The binder covers an exposed β-strand, a short helix and the neighbouring loops of a bacterial acyl-CoA thioesterase. It is a 71-residue minibinder that pairs its own strand with the target's and lays its first helix alongside.

Target sequence: MRPAPHLYRHRVRYADTDQMGVVYHARYLEWFEAARTEMLRDQGLPYKRLEEAGVSLPVIEAYCRYRFPVRYDDLVEVATQMGERSGLRFRLDYEVRVENDPALRIEGYTWHCYVGRHGRPIRPPAEFADFFERL

Starting binder: QEEEREIFLRMLRSLLRYFQKEAKTSSGSESEAFKAMAEAASAALESLENSGDGDNPDFEVVFRFFFDFDF

Predicted starting complex, target first:
């Protein structure tokens, strides 16, 4: 059974935009990162705990579909949810909206690999695998 | 709609320049991947410019990341 998506919120600042008020493309990927980091923390597995166990979750692929732009002072809401699992990889899905507006602004995903010490793909320890199964 | 389309054109131009820069400053398979991402961004930009009459000015991008895996 798939749990409800995790919500991460960010108020868009001038630092997020160029001189013409357009949000830098890298900010959307940074918002995805913040959203998944907080989702893991809120569900009991902060990234620091994974790191201490020698496990990292690098992004191997990211996808964004930009349907409507976001602007300065929008309250961005990033909904994050576990998607497909495949071998030593898993996908997180993202939907970006602005508070009080149901229009989907950006949708995307990130594919991750479980990587251990020395930089090799691994199966995560059973404790972490059980956690990711419950996402 | 016209303002949203202009925003997306600016974003896509910025992405294209980024991919082109990364292709020039990297080598081997990483450079070839950035070239492919630049080609896709260029095609998306052309499509967005030529479909200005369209109702939905969206676009999509795939980013690929590279790791040295120790086998």
């Amino acid at each position: 059974m798939r749990p409800a998506p995790h919500l991460y919120r960010h108020r868009v600042r001038y630092a997020d935009t160029d001189q013409m008020g357009v949000v830098y493309h890298a900010r959307y990927l940074e918002w995805f990162e913040a959203a998944r980091t907080e989702m893991l923390r809120d569900q009991g597995l902060p990234y620091k705990r994974l790191e201490e166990a020698g496990v990292s979750l690098p992004v191997i692929e990211a996808y964004c579909r930009y349907r409507f732009p976001v602007r300065y002072d929008d309250l961005v809401e990033v909904a994050t949810q576990m998607g497909e699992r495949s071998g030593l990889r898993f996908r997180l899905d993202y939907e970006v909206r602005v508070e009080n507006d149901p229009a989907l602004r950006i949708e995307g995903y990130t594919w991750h690999c479980y990587v251990g010490r020395h930089g090799r793909p691994i199966r995560p320890p059973a404790e972490f695998a059980d956690f990711f199964e419950r996402l | 709609q016209e303002e949203e389309r202009e925003i997306f054109l600016r974003m896509l131009r910025s992405l294209l320049r980024y991919f082109q820069k990364e292709a020039k400053t990297s080598s081997g398979s990483e450079s070839e991947a950035f070239k492919a991402m630049a080609e896709a961004a260029s095609a998306a930009l052309e499509s967005l410019e030529n479909s200005g009459d369209g109702d939905n000015p969206d676009f999509e991008v795939v980013f690929r990341f590279f790791f040295d895996f120790d086998f």

Nothing here has been measured: every structure and every effect on binding is a model's prediction. Each variant is made from the best design so far, called the parent, and compared with it. All edits are in the binder.

## L15F/D58R/F65R

Problem: Binder L15 touches target H25, D58 forms a salt bridge with target R65, and F65 lies against target V59, I60 and E61. Is predicted binding stronger or weaker with L15F/D58R/F65R?

Solution: Far weaker, with no reliable pose, so the parent stays. Arginine at 58 may repel target R65, and arginine at 65 puts charge on a largely nonpolar patch, but the three effects cannot be separated.

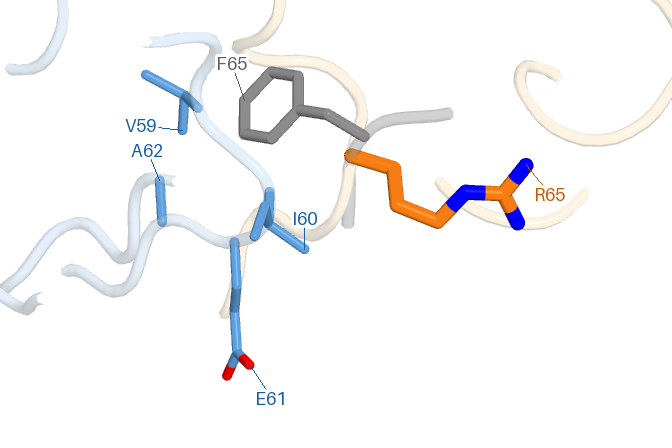
F65R beside target V59, I60, E61 and A62, with the old side chain gray, the new one orange and target residues blue. Dashes in these pictures mark polar contacts in a single prediction; the description keeps to bonds found in a majority of the models.

## R10H

Problem: R10, in the binder's helix, rests on target loop residues M20 and V22. Is R10H expected to enhance or reduce affinity?

Solution: It is expected to enhance it, and R10H is carried forward. Histidine keeps both contacts and also packs against target D18, forming a hydrogen bond with it. A compact polar ring probably fits this loop better than a long, flexible arginine.

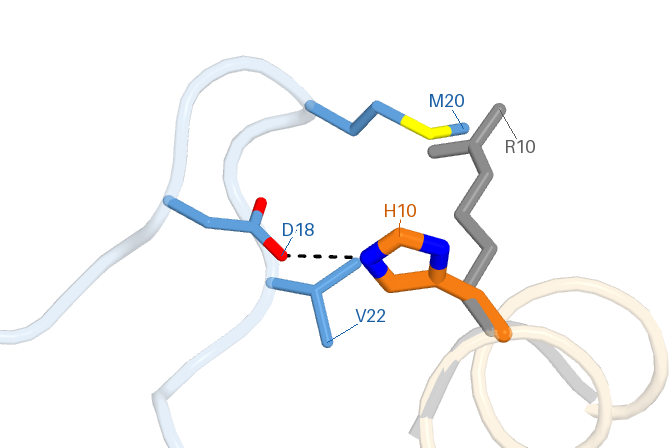
R10H with target D18, M20 and V22.

## P57E

Problem: Binder loop residue P57 only grazes target Y66 and R67. Is modelled binding better after P57E, or not?

Solution: It is much worse, and the edit is dropped. The binder cannot be placed confidently. Such light contacts do not explain this; proline's rigidity may shape the loop leading into the strand.

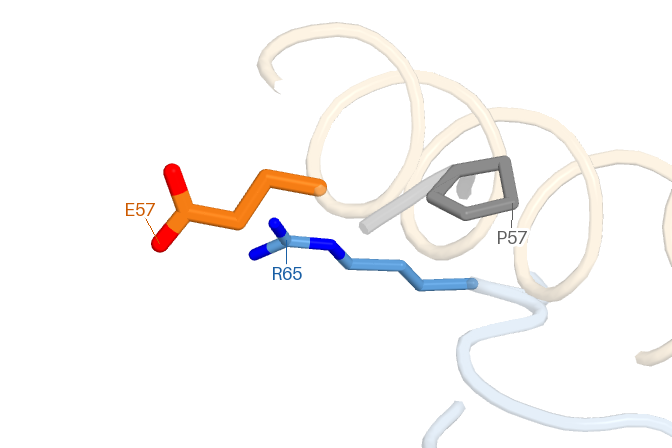
P57E laid onto the parent's pose, near target R65.

## M11I/R64F

Problem: The binder's helical M11 contacts target V22, Y28 and Y66, while R64 in its strand pairs with the charge of target E61. Does predicted binding go down after M11I/R64F?

Solution: Yes, sharply, and the parent stays. No dependable pose emerges. Phenylalanine cannot keep the salt bridge, and isoleucine may lack methionine's reach.

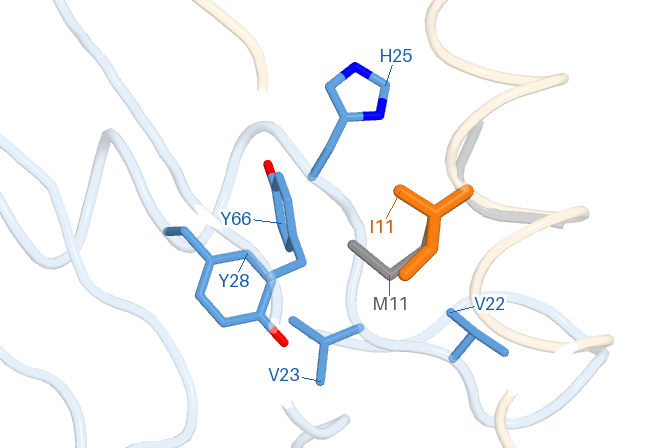
M11I among target V22, H25, Y28 and Y66.

## L15A/Y18S/E60F

Problem: Binder L15 and Y18 lean on target H25, while E60 hydrogen-bonds to target Y63 and touches R65. Does L15A/Y18S/E60F make computed binding stronger or weaker?

Solution: Much weaker, so none of these edits is kept. The placement is uncertain, but smaller side chains may uncover target H25, and phenylalanine cannot supply glutamate's hydrogen bond.

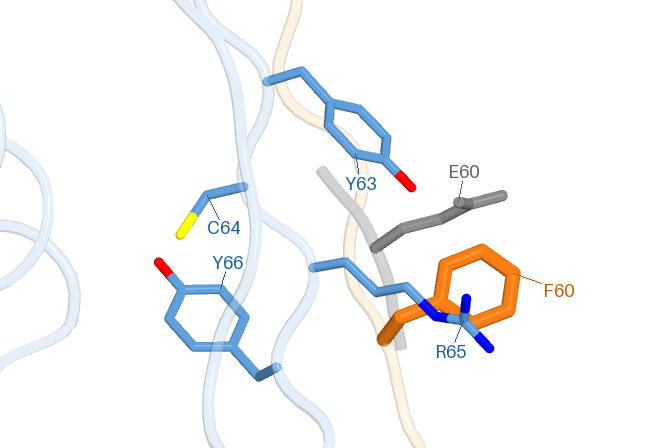
E60F beside target Y63, C64, R65 and Y66.

## M11V/F59W/F69I

Problem: Binder M11 meets target V22, Y28 and Y66. In the strand, binder F59 also meets Y66, and in the tail, F69 touches target V115 and P121. Should we expect M11V/F59W/F69I to raise or lower affinity?

Solution: The prediction is a large drop, without a trustworthy pose, and the parent stays. All three residues remain hydrophobic, suggesting that shape matters at one or more of these sites.

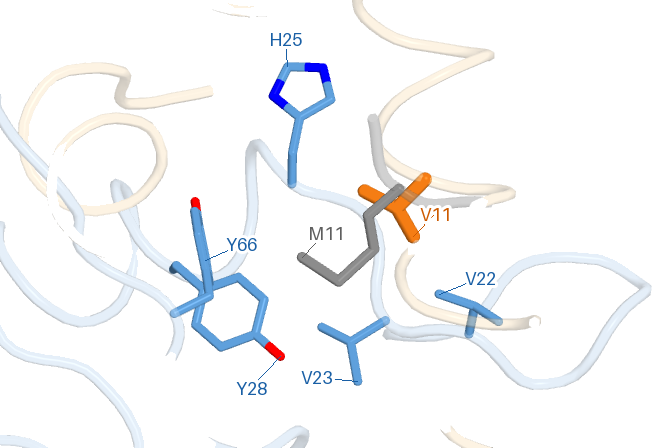
M11V laid onto the parent's pose, among target V22, H25, Y28 and Y66.

## F8W/Y18D/D58E

Problem: In the binder's helix, F8 lies along target Y66 through P69 and Y18 touches target H25. Its loop residue D58 pairs with target R65. Is predicted binding better after F8W/Y18D/D58E?

Solution: Better, yes, and all three edits are carried forward. W8 covers the same stretch with a larger ring, binder D18 hydrogen-bonds to target Y24 and H25, and the longer E58 forms salt bridges with both target R65 and R67. The strand gains packing too, although M11 loses target V22. Any of the edits could account for the gain.

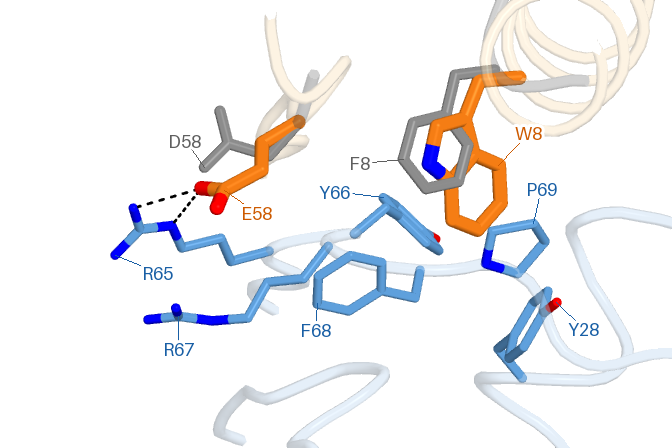
F8W and D58E with target Y28 and R65 through P69.

## M11Q

Problem: Binder M11 now sits among the rings of target H25, Y28 and Y66. Does modelled binding fall after M11Q?

Solution: Yes, steeply, so methionine stays. Glutamine hydrogen-bonds to the backbone of target V23 and H25 but gives up the ring packing, and binder H10 loses its bond to target D18 and its contact with V22. New polar bonds apparently cannot replace the nonpolar fit.

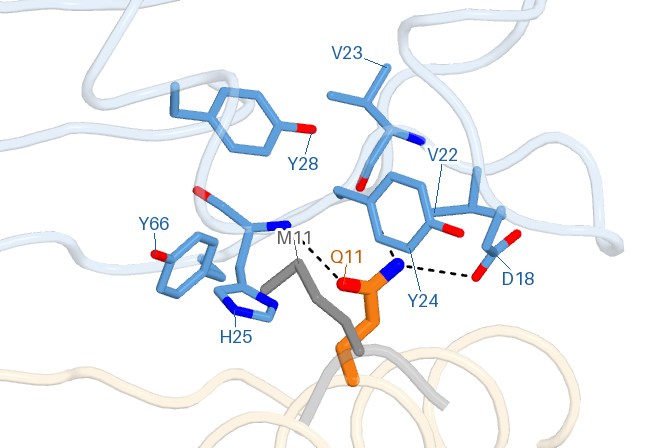
M11Q with target V23, H25, Y28 and Y66.

## S14R

Problem: S14, on the binder's helix, just brushes target Y24 and H25. Is predicted binding stronger or weaker with S14R?

Solution: Neither; it is about equal, and the parent stays. Arginine rests against target Y24, but binder D18 loses its bond to that residue and M11 loses target Y28. The gain and losses may cancel.

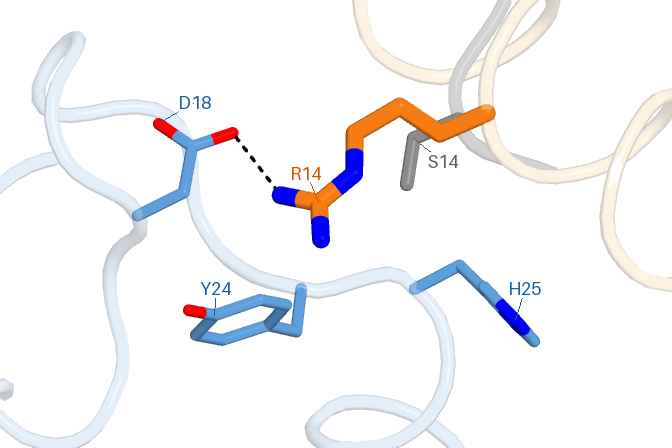
S14R near target D18, Y24 and H25.

## W8D/S14Y/L15N

Problem: Binder W8 covers target Y66 through P69, S14 skims target Y24 and H25, and L15 touches H25. Is W8D/S14Y/L15N expected to enhance or reduce affinity?

Solution: A large reduction is expected, and the variant is set aside. The model finds no convincing pose. Making two hydrophobic contacts polar probably strips the helix of packing surface, though tyrosine's part is unknown.

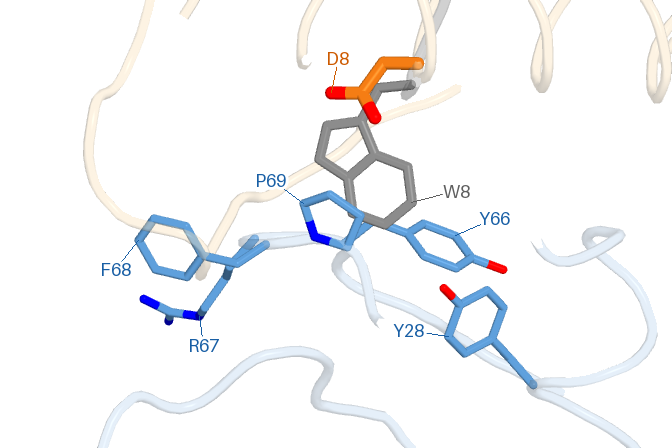
W8D laid onto the parent's pose, with target Y28 and Y66 through P69.

## V62I

Problem: V62, midway along the binder's strand, touches target E61. Does V62I improve computed binding, or not?

Solution: No, it is far worse, and valine stays. The pose becomes uncertain. An extra methyl group might crowd the paired strands, but the contacts do not explain so large an effect.

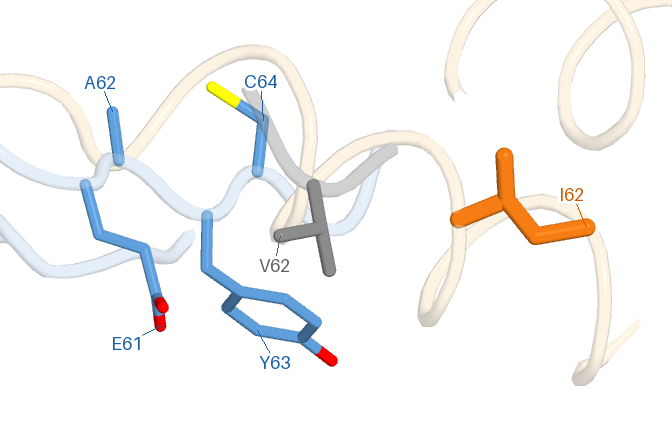
V62I laid onto the parent's pose, beside target E61 through C64.

## H10I/E60R/F63H

Problem: Binder H10 and E60 hydrogen-bond to target D18 and Y63, respectively, and F63 nestles against target L29, A62 and C64. Does predicted binding decline after H10I/E60R/F63H?

Solution: Yes, greatly, leaving the parent in place. With no reliable pose, several causes are plausible: isoleucine loses a hydrogen bond, arginine may repel target R65, and histidine brings polarity to a nonpolar patch.

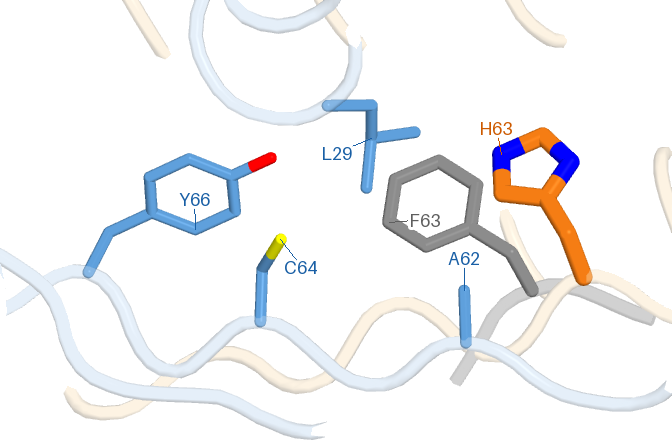
F63H with target L29, A62, C64 and Y66.

## V61M

Problem: Binder V61 pairs its backbone with target C64 and touches target Y66. Is the V61M variant's modelled binding stronger or weaker?

Solution: Far weaker, and the edit is discarded. The model cannot settle on a placement. Valine's branched side chain favors strands, whereas the longer methionine may fit poorly here.

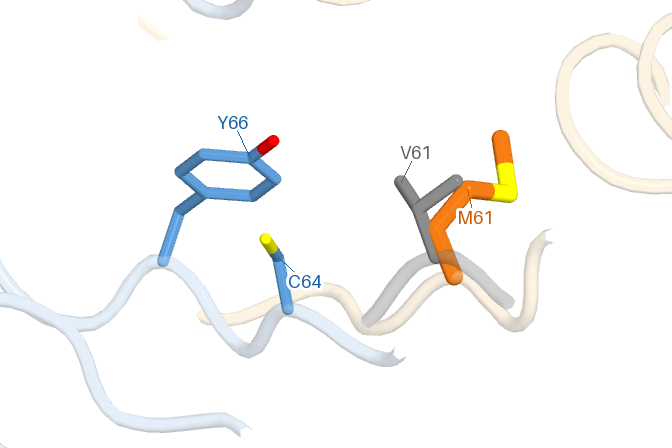
V61M beside target C64 and Y66.

## F63W/F65L/F69M

Problem: Binder F63 contacts target L29, A62 and C64, F65 spans target V59 through A62, and F69 now only grazes target G119. Is F63W/F65L/F69M expected to increase or decrease affinity?

Solution: It is expected to decrease it greatly, so the phenylalanines stay. No clear pose results. Tryptophan may be too bulky or leucine too small, but no edit is tested alone.

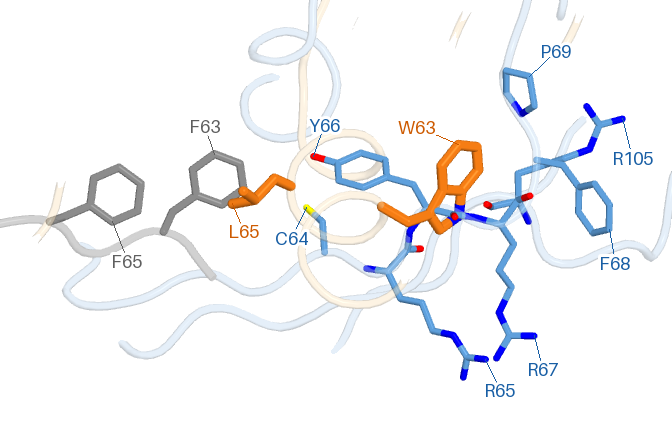
F63W and F65L laid onto the parent's pose, with target C64 through P69 and R105.

## E4F/M11Q/L15Q

Problem: Along the binder's helix, E4 touches target P69, M11 meets target H25, Y28 and Y66, and L15 also meets H25. Is predicted binding better after E4F/M11Q/L15Q?

Solution: No, much worse, with the pose in doubt, and the parent stays. M11Q already causes a large predicted loss alone, so this says little about the other two edits.

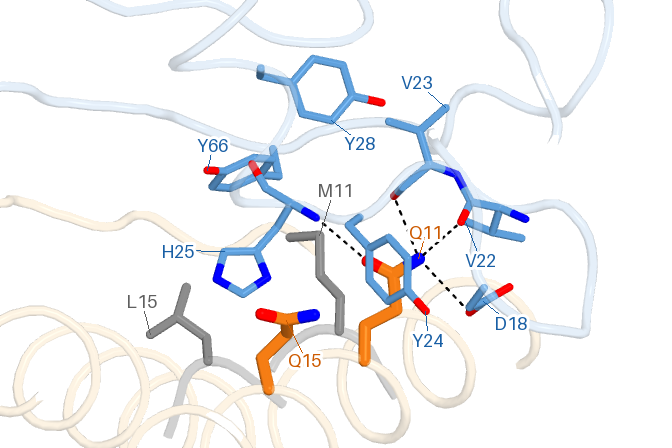
M11Q and L15Q near target Y24, H25, Y28 and Y66.

## M11E/E60D/F67D

Problem: Binder M11 lies among target H25, Y28 and Y66, E60 bonds to target Y63, and F67 in the tail touches target I60. Does computed binding go down after M11E/E60D/F67D?

Solution: Yes, a long way, and the edits are dropped. D60 keeps its hydrogen bond and gains a salt bridge with target R65, but E11 approaches the like charge of target D18, and D67 makes no lasting contact. Repulsion and lost packing probably outweigh the new bridge.

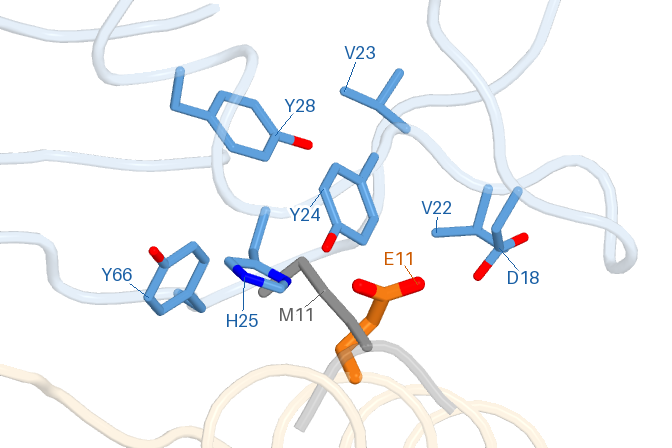
M11E with target D18, V22, H25, Y28 and Y66.

## E4I/D53P

Problem: E4, early in the binder's helix, touches target P69, while its loop residue D53 has no stable target contact. Is predicted binding stronger or weaker with E4I/D53P?

Solution: Stronger, and both edits are kept. I4 reaches target F68 as well as P69, although binder D18 loses its bond to target Y24. P53 still makes no steady contact. Isoleucine may suit this nonpolar patch and proline may stiffen the loop, but their shares are unknown.

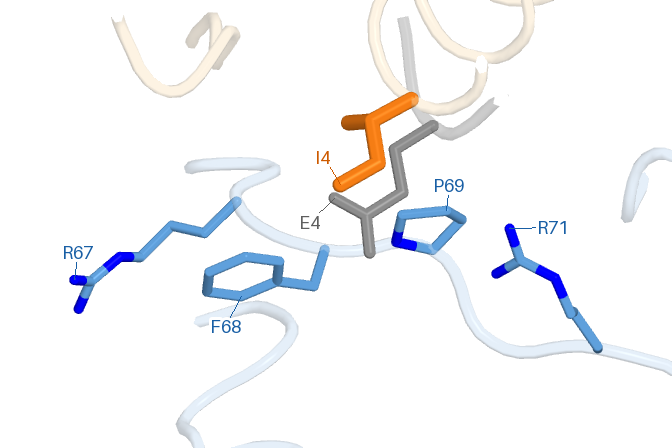
E4I beside target R67, F68, P69 and R71.

## The resulting design

The best design overall carries E4I/F8W/R10H/Y18D/D53P/D58E. It is predicted to bind far better than the starting binder, and its interface is modelled with confidence.

Final binder: QEEIREIWLHMLRSLLRDFQKEAKTSSGSESEAFKAMAEAASAALESLENSGPGDNPEFEVVFRFFFDFDF

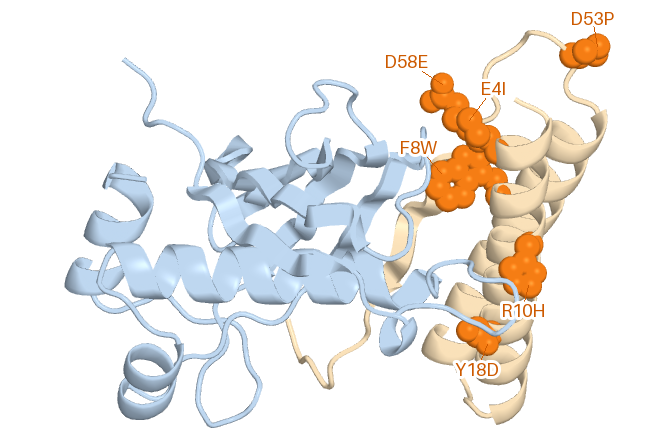
The whole final complex, with the target pale blue, the binder pale orange and side chains that differ from the start as orange spheres.

## What this target wants

The predictions favor a binder strand whose residues 59, 61, 63 and 65 pair with the backbone of target Y66, C64, A62 and I60. They favor proline at 57 leading into it, and valine at 61 and 62, where the larger replacements tried fare badly. Phenylalanines at 59, 63, 65, 67 and 69 cover nonpolar surface, though they are only changed alongside other edits. Acidic side chains at binder 3, 58 and 60 suit target R71, R65 and Y63.

On the binder's helix, single edits support histidine at 10, bonding to target D18, and methionine at 11, among the target's rings. Combined edits point less firmly to isoleucine at 4 and tryptophan at 8 over target F68 and P69, and to leucine at 15 and aspartate at 18 beside target H25.

The predictions argue against polar or charged side chains at the hydrophobic contacts, especially position 11, and more tentatively against positive charge near target R65. An added hydrogen bond or salt bridge seems a poor trade when it costs established packing.